# Swapping Side Chains on a Nanobody Against a Hydrogenase Expression/Formation Protein

The target is a hydrogenase expression/formation protein from Hyphomicrobiales, possibly a single domain of it.

Target sequence: MSTALINALAERHGLAVVNEAMVDSFLDAHEHTLLFFPGDAERLVESSDAAVILGELMKVFGDRIAPALVDKASERLLQRRYRFTAFPAMVFLRGRGYLGCITRLLDWQDYLGEIEALLGRDVSEPPPFRMPATQHPQGLPNGSRFDASSGDMP

Starting nanobody, numbered sequentially: QVQLVESGGGLVQPGGSLRLSCAASGFTVSDYNMYWVRQAPGKGPEWLSHMSAKSGKTKYTDSVKGRFTISRDNAKNTLYLQMNSLKPDDTAVYYCVARQRGDLSKWYWGQGTQVTVSS

In silico complex, binder last:
Amino acid sequence: MSTALINALAERHGLAVVNEAMVDSFLDAHEHTLLFFPGDAERLVESSDAAVILGELMKVFGDRIAPALVDKASERLLQRRYRFTAFPAMVFLRGRGYLGCITRLLDWQDYLGEIEALLGRDVSEPPPFRMPATQHPQGLPNGSRFDASSGDMP
Amino acid sequence: QVQLVESGGGLVQPGGSLRLSCAASGFTVSDYNMYWVRQAPGKGPEWLSHMSAKSGKTKYTDSVKGRFTISRDNAKNTLYLQMNSLKPDDTAVYYCVARQRGDLSKWYWGQGTQVTVSS
């Protein structure tokens, strides 16, 4: 990925962009990281609430948590690594260690409380990945989904 | 206008050392999150090191930990990367990167400096 391409993506989304090949180096370079998974790239603009919320969160947490946008091509691979089931998602890490994720829009006070709890937690394995109903290879019958945020076990 | 200008790259033998500099203008280096990132030919970028804006805490990726040291000189508004025990795998263009704390639209990159490690 060229420097010009990295700069263009960062300017457009206001975030560092990471893919599967470089995510571990990004994580190693920070004590805490927030990986943002916007989901459907055609709807990134329509996911503006999550991006606006992320921007406001970084005004509070930006000296403690480094944000990064997960490249579209890597979203499914890293979704499997962190075992969340819904987009958009915010995955929180200490180094390479998993702390937890948020996959729903919350009110402001709940974000603040949830993130502080995540930052005080020991690293853990991501929760078991759960897909709704077993039938088709594409996974999601009739709009069902898991809420992976409830799987922060320990 | 914000600018970052890297210097100090060059050709060095394996086991050698180099010190990269990044002269910053248009902002105060201690107010920004500062990074070194490298890109080898045909590979994606690798984030090597971070110095936190507020605390000045440093972090390193595993491949350079113990060999590379990030530092800054606030009086000169300059970021440094001391690179020791260089290996051929360290051959890359090295970039200084700055991110304003709390403002996700403000990432700045220098033009880069070439480091070549070859016998």

Every structure and binding effect here is computed, and none is measured.

## Round 1: Tyrosine 35 to alanine, arginine 99 to glutamine

Problem: What verdict would you give the binder swaps tyrosine 35 to alanine and arginine 99 to glutamine?

Solution: Unfavourable; predicted binding goes down. CDR1 loses an aromatic ring and CDR3 a positive charge. Neither design docks reliably, so contacts cannot explain the drop. The starting nanobody remains the baseline.

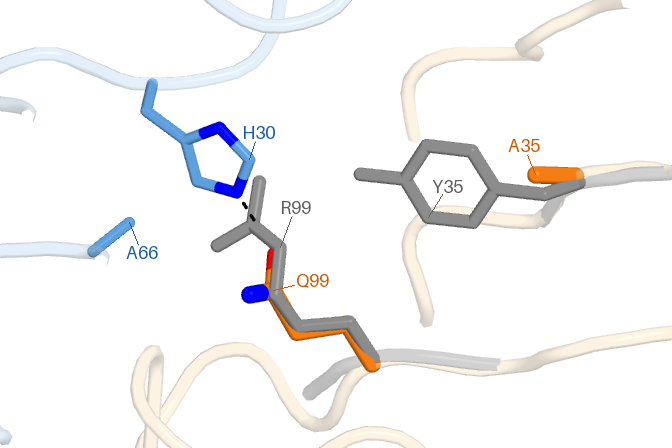
Tyrosine 35 to alanine and arginine 99 to glutamine near target His30 and Ala66, old binder overlaid on the new pose, with old side chains gray, new ones orange and target residues blue. The close-ups each come from a single predicted structure, whose polar contacts are dashed; only those that persist from model to model count as bonds in the text.

## Round 2: Valine 29 to leucine, asparagine 33 to tyrosine

Problem: Could valine 29 to leucine and asparagine 33 to tyrosine cost the binder some grip?

Solution: Yes, the predicted grip loosens. Both swaps enlarge CDR1, but the binder's placement stays too uncertain to show why that hurts. The baseline stands.

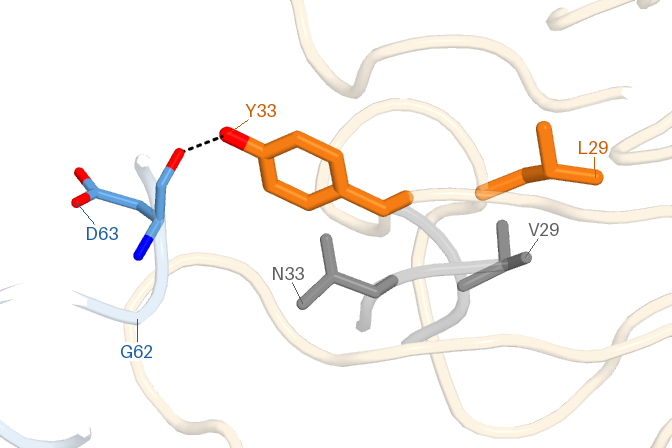
Valine 29 to leucine and asparagine 33 to tyrosine, with target Gly62 and Asp63.

## Round 3: Serine 105 to alanine

Problem: Would a binder with serine 105 to alanine be preferred over the baseline?

Solution: No, the baseline is predicted to bind better and stays. The swap removes a CDR3 hydroxyl, with no trustworthy pose to reveal its role.

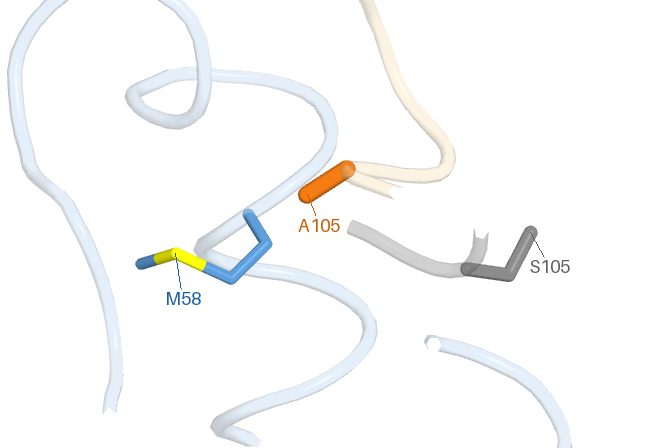
Serine 105 to alanine near target Met58, old binder overlaid on the new pose.

## Round 4: Tyrosine 35 to histidine, serine 105 to lysine

Problem: How would you judge tyrosine 35 to histidine with serine 105 to lysine?

Solution: Unfavourable; computed binding falls. The binder gets a smaller ring in CDR1 and a long, positive side chain in CDR3, yet still finds no clear position. Neither swap is kept.

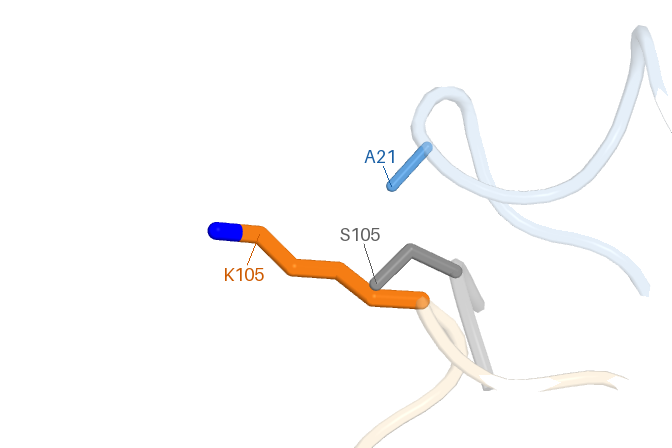
Serine 105 to lysine near target Ala21, old binder overlaid on the new pose.

## Round 5: Arginine 99 to phenylalanine, leucine 104 to glutamine

Problem: Could arginine 99 to phenylalanine and leucine 104 to glutamine weaken the binder's hold?

Solution: Yes, the modelled hold weakens. One CDR3 position turns hydrophobic and the other polar. Docking remains too uncertain to suggest a cause, and the baseline stays.

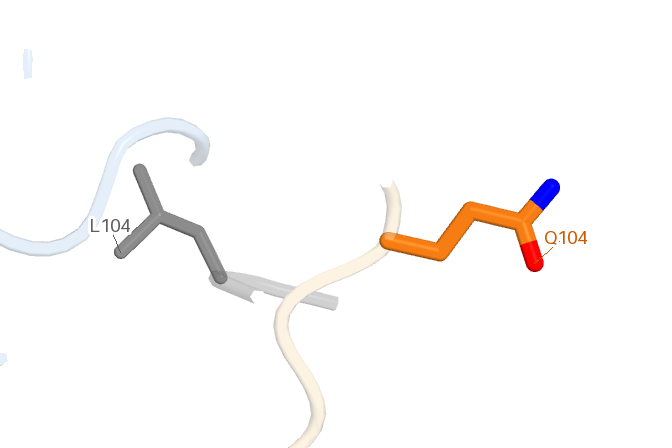
Leucine 104 to glutamine, old binder overlaid on the new pose, with no target residue near enough to draw.

## Round 6: Tyrosine 35 to leucine, glycine 102 to glutamine

Problem: Would tyrosine 35 to leucine with glycine 102 to glutamine beat the baseline?

Solution: No, predicted binding is weaker. The binder gives up a CDR1 ring and a flexible CDR3 glycine, again without dependable contacts to interpret. Both swaps are dropped.

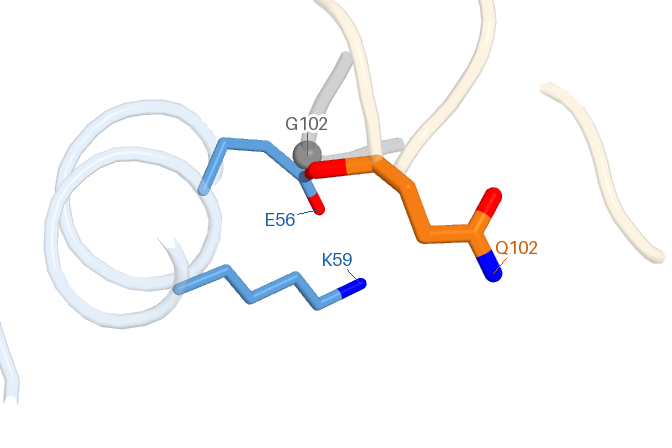
Glycine 102 to glutamine near target Glu56 and Lys59, old binder overlaid on the new pose.

## Round 7: Tryptophan 107 to leucine

Problem: What is your verdict on tryptophan 107 to leucine in the binder's CDR3?

Solution: Favourable; predicted binding goes up. With Trp107 the binder has no reliable pose. With Leu107 it settles, resting that side chain on the target's loop residues Gly14 and Ala16. These small residues offer a nonpolar surface that a leucine can plausibly approach more closely than a broad, rigid ring. This becomes the baseline.

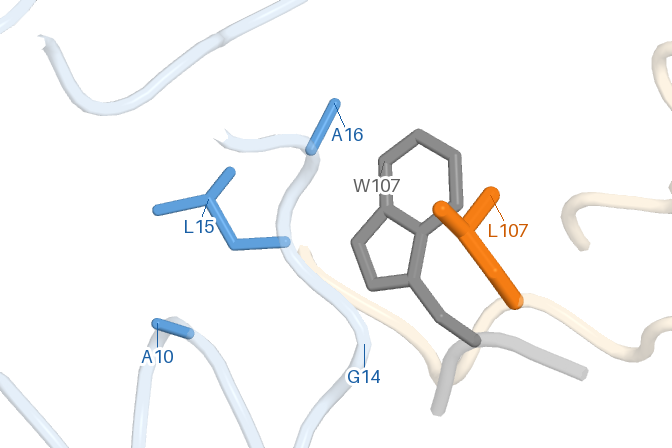
Tryptophan 107 to leucine, with target Ala10, Gly14, Leu15 and Ala16.

## Round 8: Aspartate 103 to valine, leucine 107 to phenylalanine

Problem: Could aspartate 103 to valine and leucine 107 to phenylalanine cost the binder some grip?

Solution: Yes, the predicted grip loosens sharply. In the baseline's CDR3, Asp103 grazes target Met58 and Lys59, while Leu107 lies on target Gly14 and Ala16. With a charge removed and a ring restored, the pose becomes uncertain. Either swap could be responsible, and neither is kept.

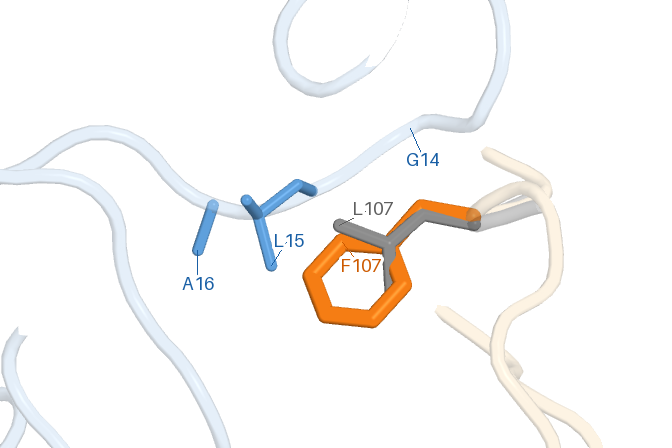
Leucine 107 to phenylalanine near target Gly14, Leu15 and Ala16, variant overlaid on the earlier pose.

## Round 9: Leucine 107 to phenylalanine

Problem: Would leucine 107 to phenylalanine alone be preferred over the baseline?

Solution: No, the baseline is predicted to bind better and stays. Binder Phe107, like Trp107, gives no dependable pose, suggesting that target Gly14 and Ala16 accommodate aromatic rings poorly. The drop is smaller than in round 8, so valine at 103 probably added to that loss.

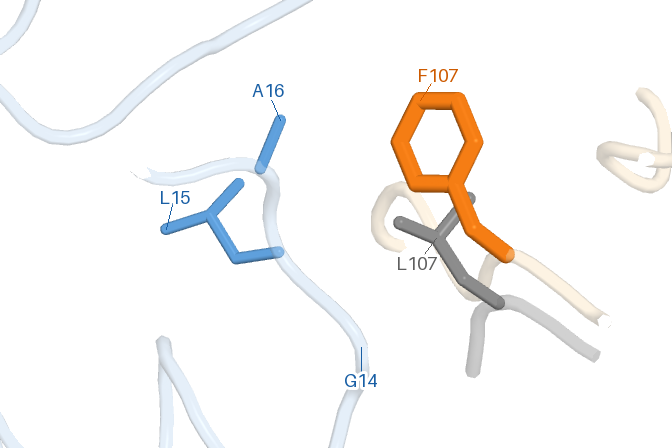
Leucine 107 to phenylalanine, with target Gly14, Leu15 and Ala16.

## Round 10: Arginine 101 to tyrosine, leucine 104 to proline

Problem: What verdict would you give arginine 101 to tyrosine with leucine 104 to proline?

Solution: Strongly unfavourable; computed binding plunges. In CDR3, Arg101 forms a salt bridge with target Asp63, and Leu104 nestles against target Leu15, Gly55, Met58 and Pro67. Tyrosine cannot supply the charge, and proline shortens the reach while constraining the backbone. Either might explain why the variant no longer docks convincingly. The baseline holds.

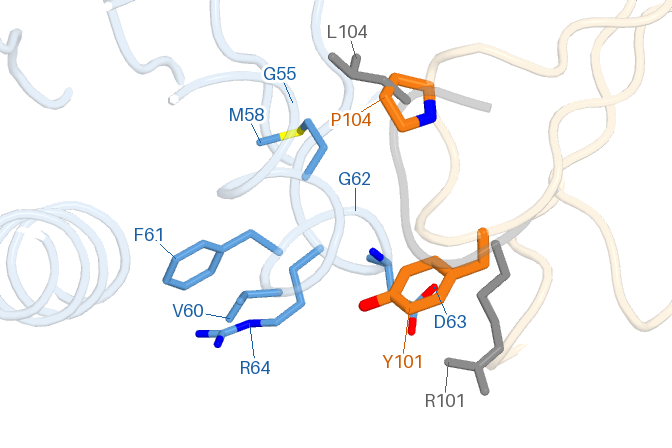
Arginine 101 to tyrosine and leucine 104 to proline near target Gly55, Met58 and Val60 through Arg64, variant overlaid on the earlier pose.

## Round 11: Arginine 99 to serine, lysine 106 to phenylalanine

Problem: Could arginine 99 to serine and lysine 106 to phenylalanine loosen the binder's grip?

Solution: Yes, the predicted grip is far looser. In the baseline's CDR3, Arg99 hydrogen-bonds to the backbone of target Gly62, and Lys106 pairs backbones with target His13. The variant has no settled pose. Serine may be too short to stand in for arginine, though the new ring could also interfere. Both swaps are dropped.

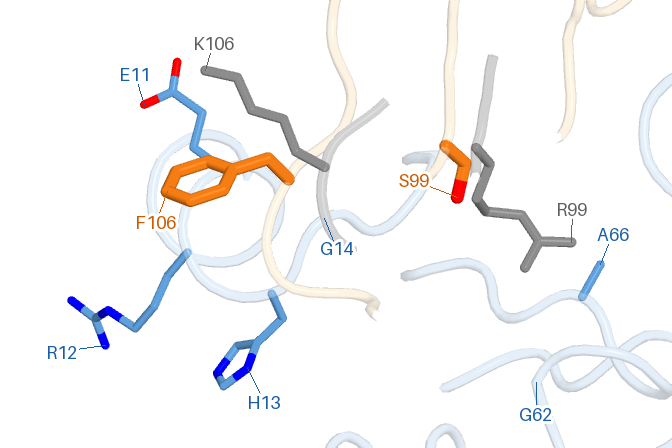
Arginine 99 to serine and lysine 106 to phenylalanine, with target Glu11 through Gly14, Gly62 and Ala66.

## Round 12: Asparagine 33 to histidine, lysine 106 to arginine

Problem: Would asparagine 33 to histidine with lysine 106 to arginine be preferred over the baseline?

Solution: Yes, it is predicted to bind better. In CDR1, Asn33 has no consistent partner, whereas His33 leans on target Asp63. In CDR3, Arg106 keeps the positive charge but trades the backbone bond to target His13 for light contact along target Glu11 through Gly14. Histidine, a hydrogen-bond donor, suits an aspartate neighbour, but the swaps' contributions cannot be separated. Both join the baseline.

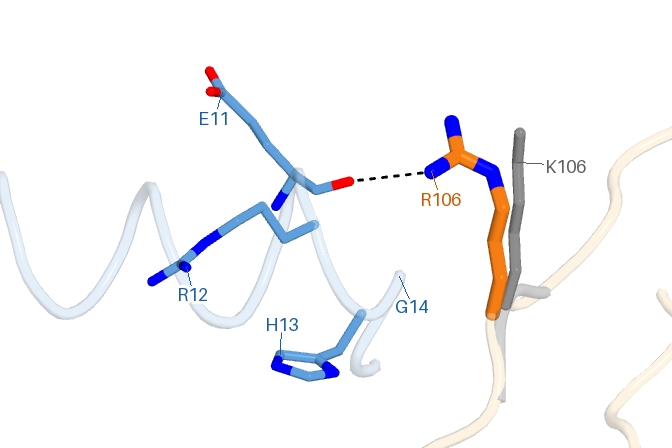
Lysine 106 to arginine, with target Glu11, Arg12, His13 and Gly14.

## Round 13: Glycine 102 to serine, serine 105 to alanine

Problem: How would you judge glycine 102 to serine with serine 105 to alanine?

Solution: Favourable; predicted binding rises. In CDR3, Gly102 skims target Met58, Lys59, Gly62 and Asp63, while Ser102 brushes only Met58 and Lys59. Binder Ser105 just reaches target His13, whereas Ala105 sits against target Pro67, a natural partner for a methyl group.

The same alanine swap lowered predicted binding in round 3, so any benefit may depend on Ser102 or the swaps adopted since. Both swaps enter the baseline.

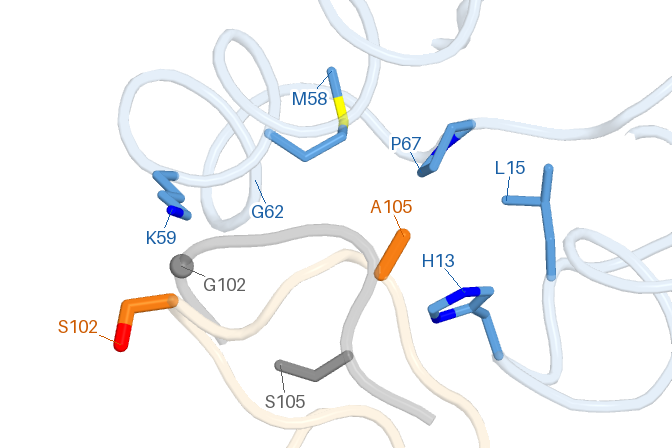
Glycine 102 to serine and serine 105 to alanine, with target His13, Leu15, Met58, Lys59, Gly62 and Pro67.

## Round 14: Aspartate 103 to tyrosine

Problem: Could aspartate 103 to tyrosine cost the binder some grip?

Solution: Yes, the modelled grip loosens. CDR3's Asp103 has no lasting contact in this baseline, while Tyr103 lies against target Lys59, so contacts do not explain the loss. Aspartate might help through loop shape or longer-range attraction, which would also fit the valine result. It stays.

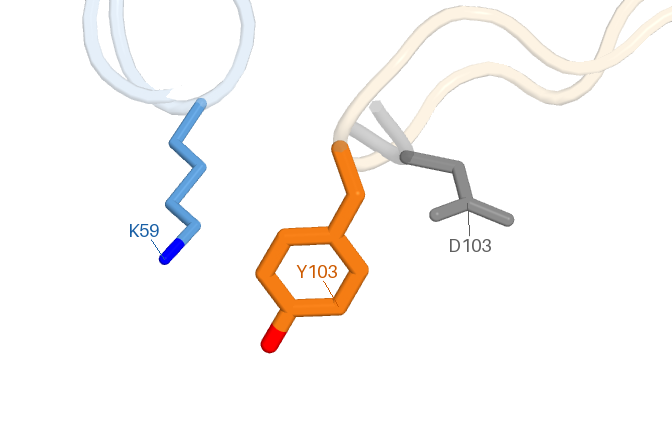
Aspartate 103 to tyrosine, with target Lys59.

## Round 15: Arginine 101 to phenylalanine, alanine 105 to threonine

Problem: Would arginine 101 to phenylalanine with alanine 105 to threonine beat the baseline?

Solution: No, the baseline is predicted to bind far better and stays. Binder Phe101 still touches target Asp63 but lacks arginine's salt bridge and backbone hydrogen bond. Binder Thr105 leaves target Pro67 and only grazes target His13, Gly14, Leu15 and Met58.

Elsewhere, binder His33 loses a hydrogen bond to target Asp63, and binder Leu104 comes off target Gly55. The missing charge, the bulkier threonine or both may be shifting CDR3.

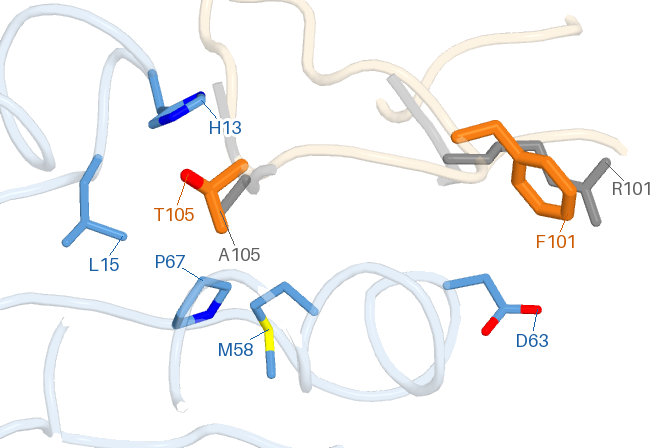
Arginine 101 to phenylalanine and alanine 105 to threonine, with target His13, Leu15, Met58, Asp63 and Pro67.

## Round 16: Histidine 33 to tyrosine, arginine 101 to glycine

Problem: What verdict would you give histidine 33 to tyrosine with arginine 101 to glycine?

Solution: Strongly unfavourable; predicted binding drops steeply. Binder His33 and Arg101 both hold target Asp63, by hydrogen bonding and a salt bridge. Replacing them together leaves no credible pose, plausibly because that anchor is lost. The baseline is unchanged.

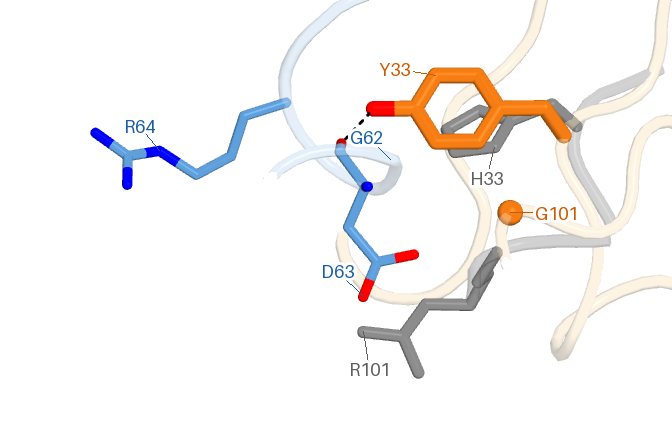
Histidine 33 to tyrosine and arginine 101 to glycine, with target Gly62, Asp63 and Arg64.

## The resulting design

The best design is the round 13 baseline, carrying His33, Ser102, Ala105, Arg106 and Leu107. It is predicted to bind far better than the starting nanobody, with moderate confidence in the interface.

Final sequence: QVQLVESGGGLVQPGGSLRLSCAASGFTVSDYHMYWVRQAPGKGPEWLSHMSAKSGKTKYTDSVKGRFTISRDNAKNTLYLQMNSLKPDDTAVYYCVARQRSDLARLYWGQGTQVTVSS

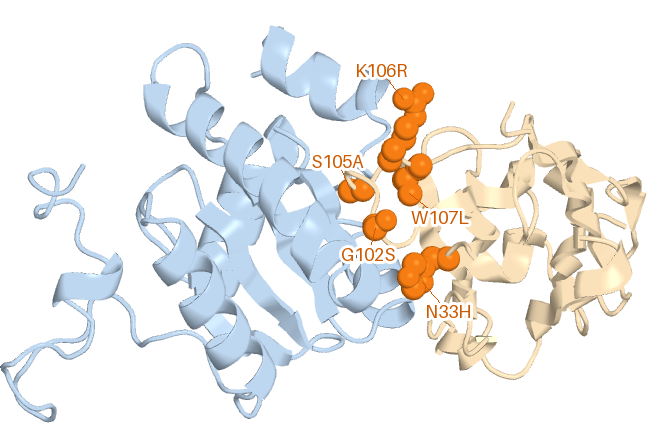
The whole final complex, target pale blue and binder pale orange, with side chains that differ from the start as orange spheres.

## What this target wants from a binder

The predictions favour compact nonpolar side chains in CDR3. The clearest case is binder Leu107, which covers target Gly14 and Ala16 and pairs backbones with Gly14. Binder Leu104 meets target Gly55, and binder Ala105 meets target Pro67.

They also favour positive charge and hydrogen-bond donors around target Gly62 and Asp63, supplied by binder Arg99, Arg101 and His33, with binder Arg106 resting on target His13. These positions changed only in paired swaps, so their individual importance is inferred.

The modelled interface extends beyond CDR3. Binder Tyr35, His50 and Lys59 gather around target Ala29 and His30. In the framework, Trp47 lies on target Ala16, Ser25 and Phe26, Thr61 hydrogen-bonds to target Asp28, and Asp62 forms a salt bridge with target Arg96. Of these binder residues, only Tyr35 was varied.

The predictions argue against aromatic rings at binder position 107, valine or tyrosine at 103, and combinations that remove Tyr35, Arg99, Arg101 or Leu104. Above all, they favour a leucine at the target's Gly14 loop and an arginine paired with its Asp63.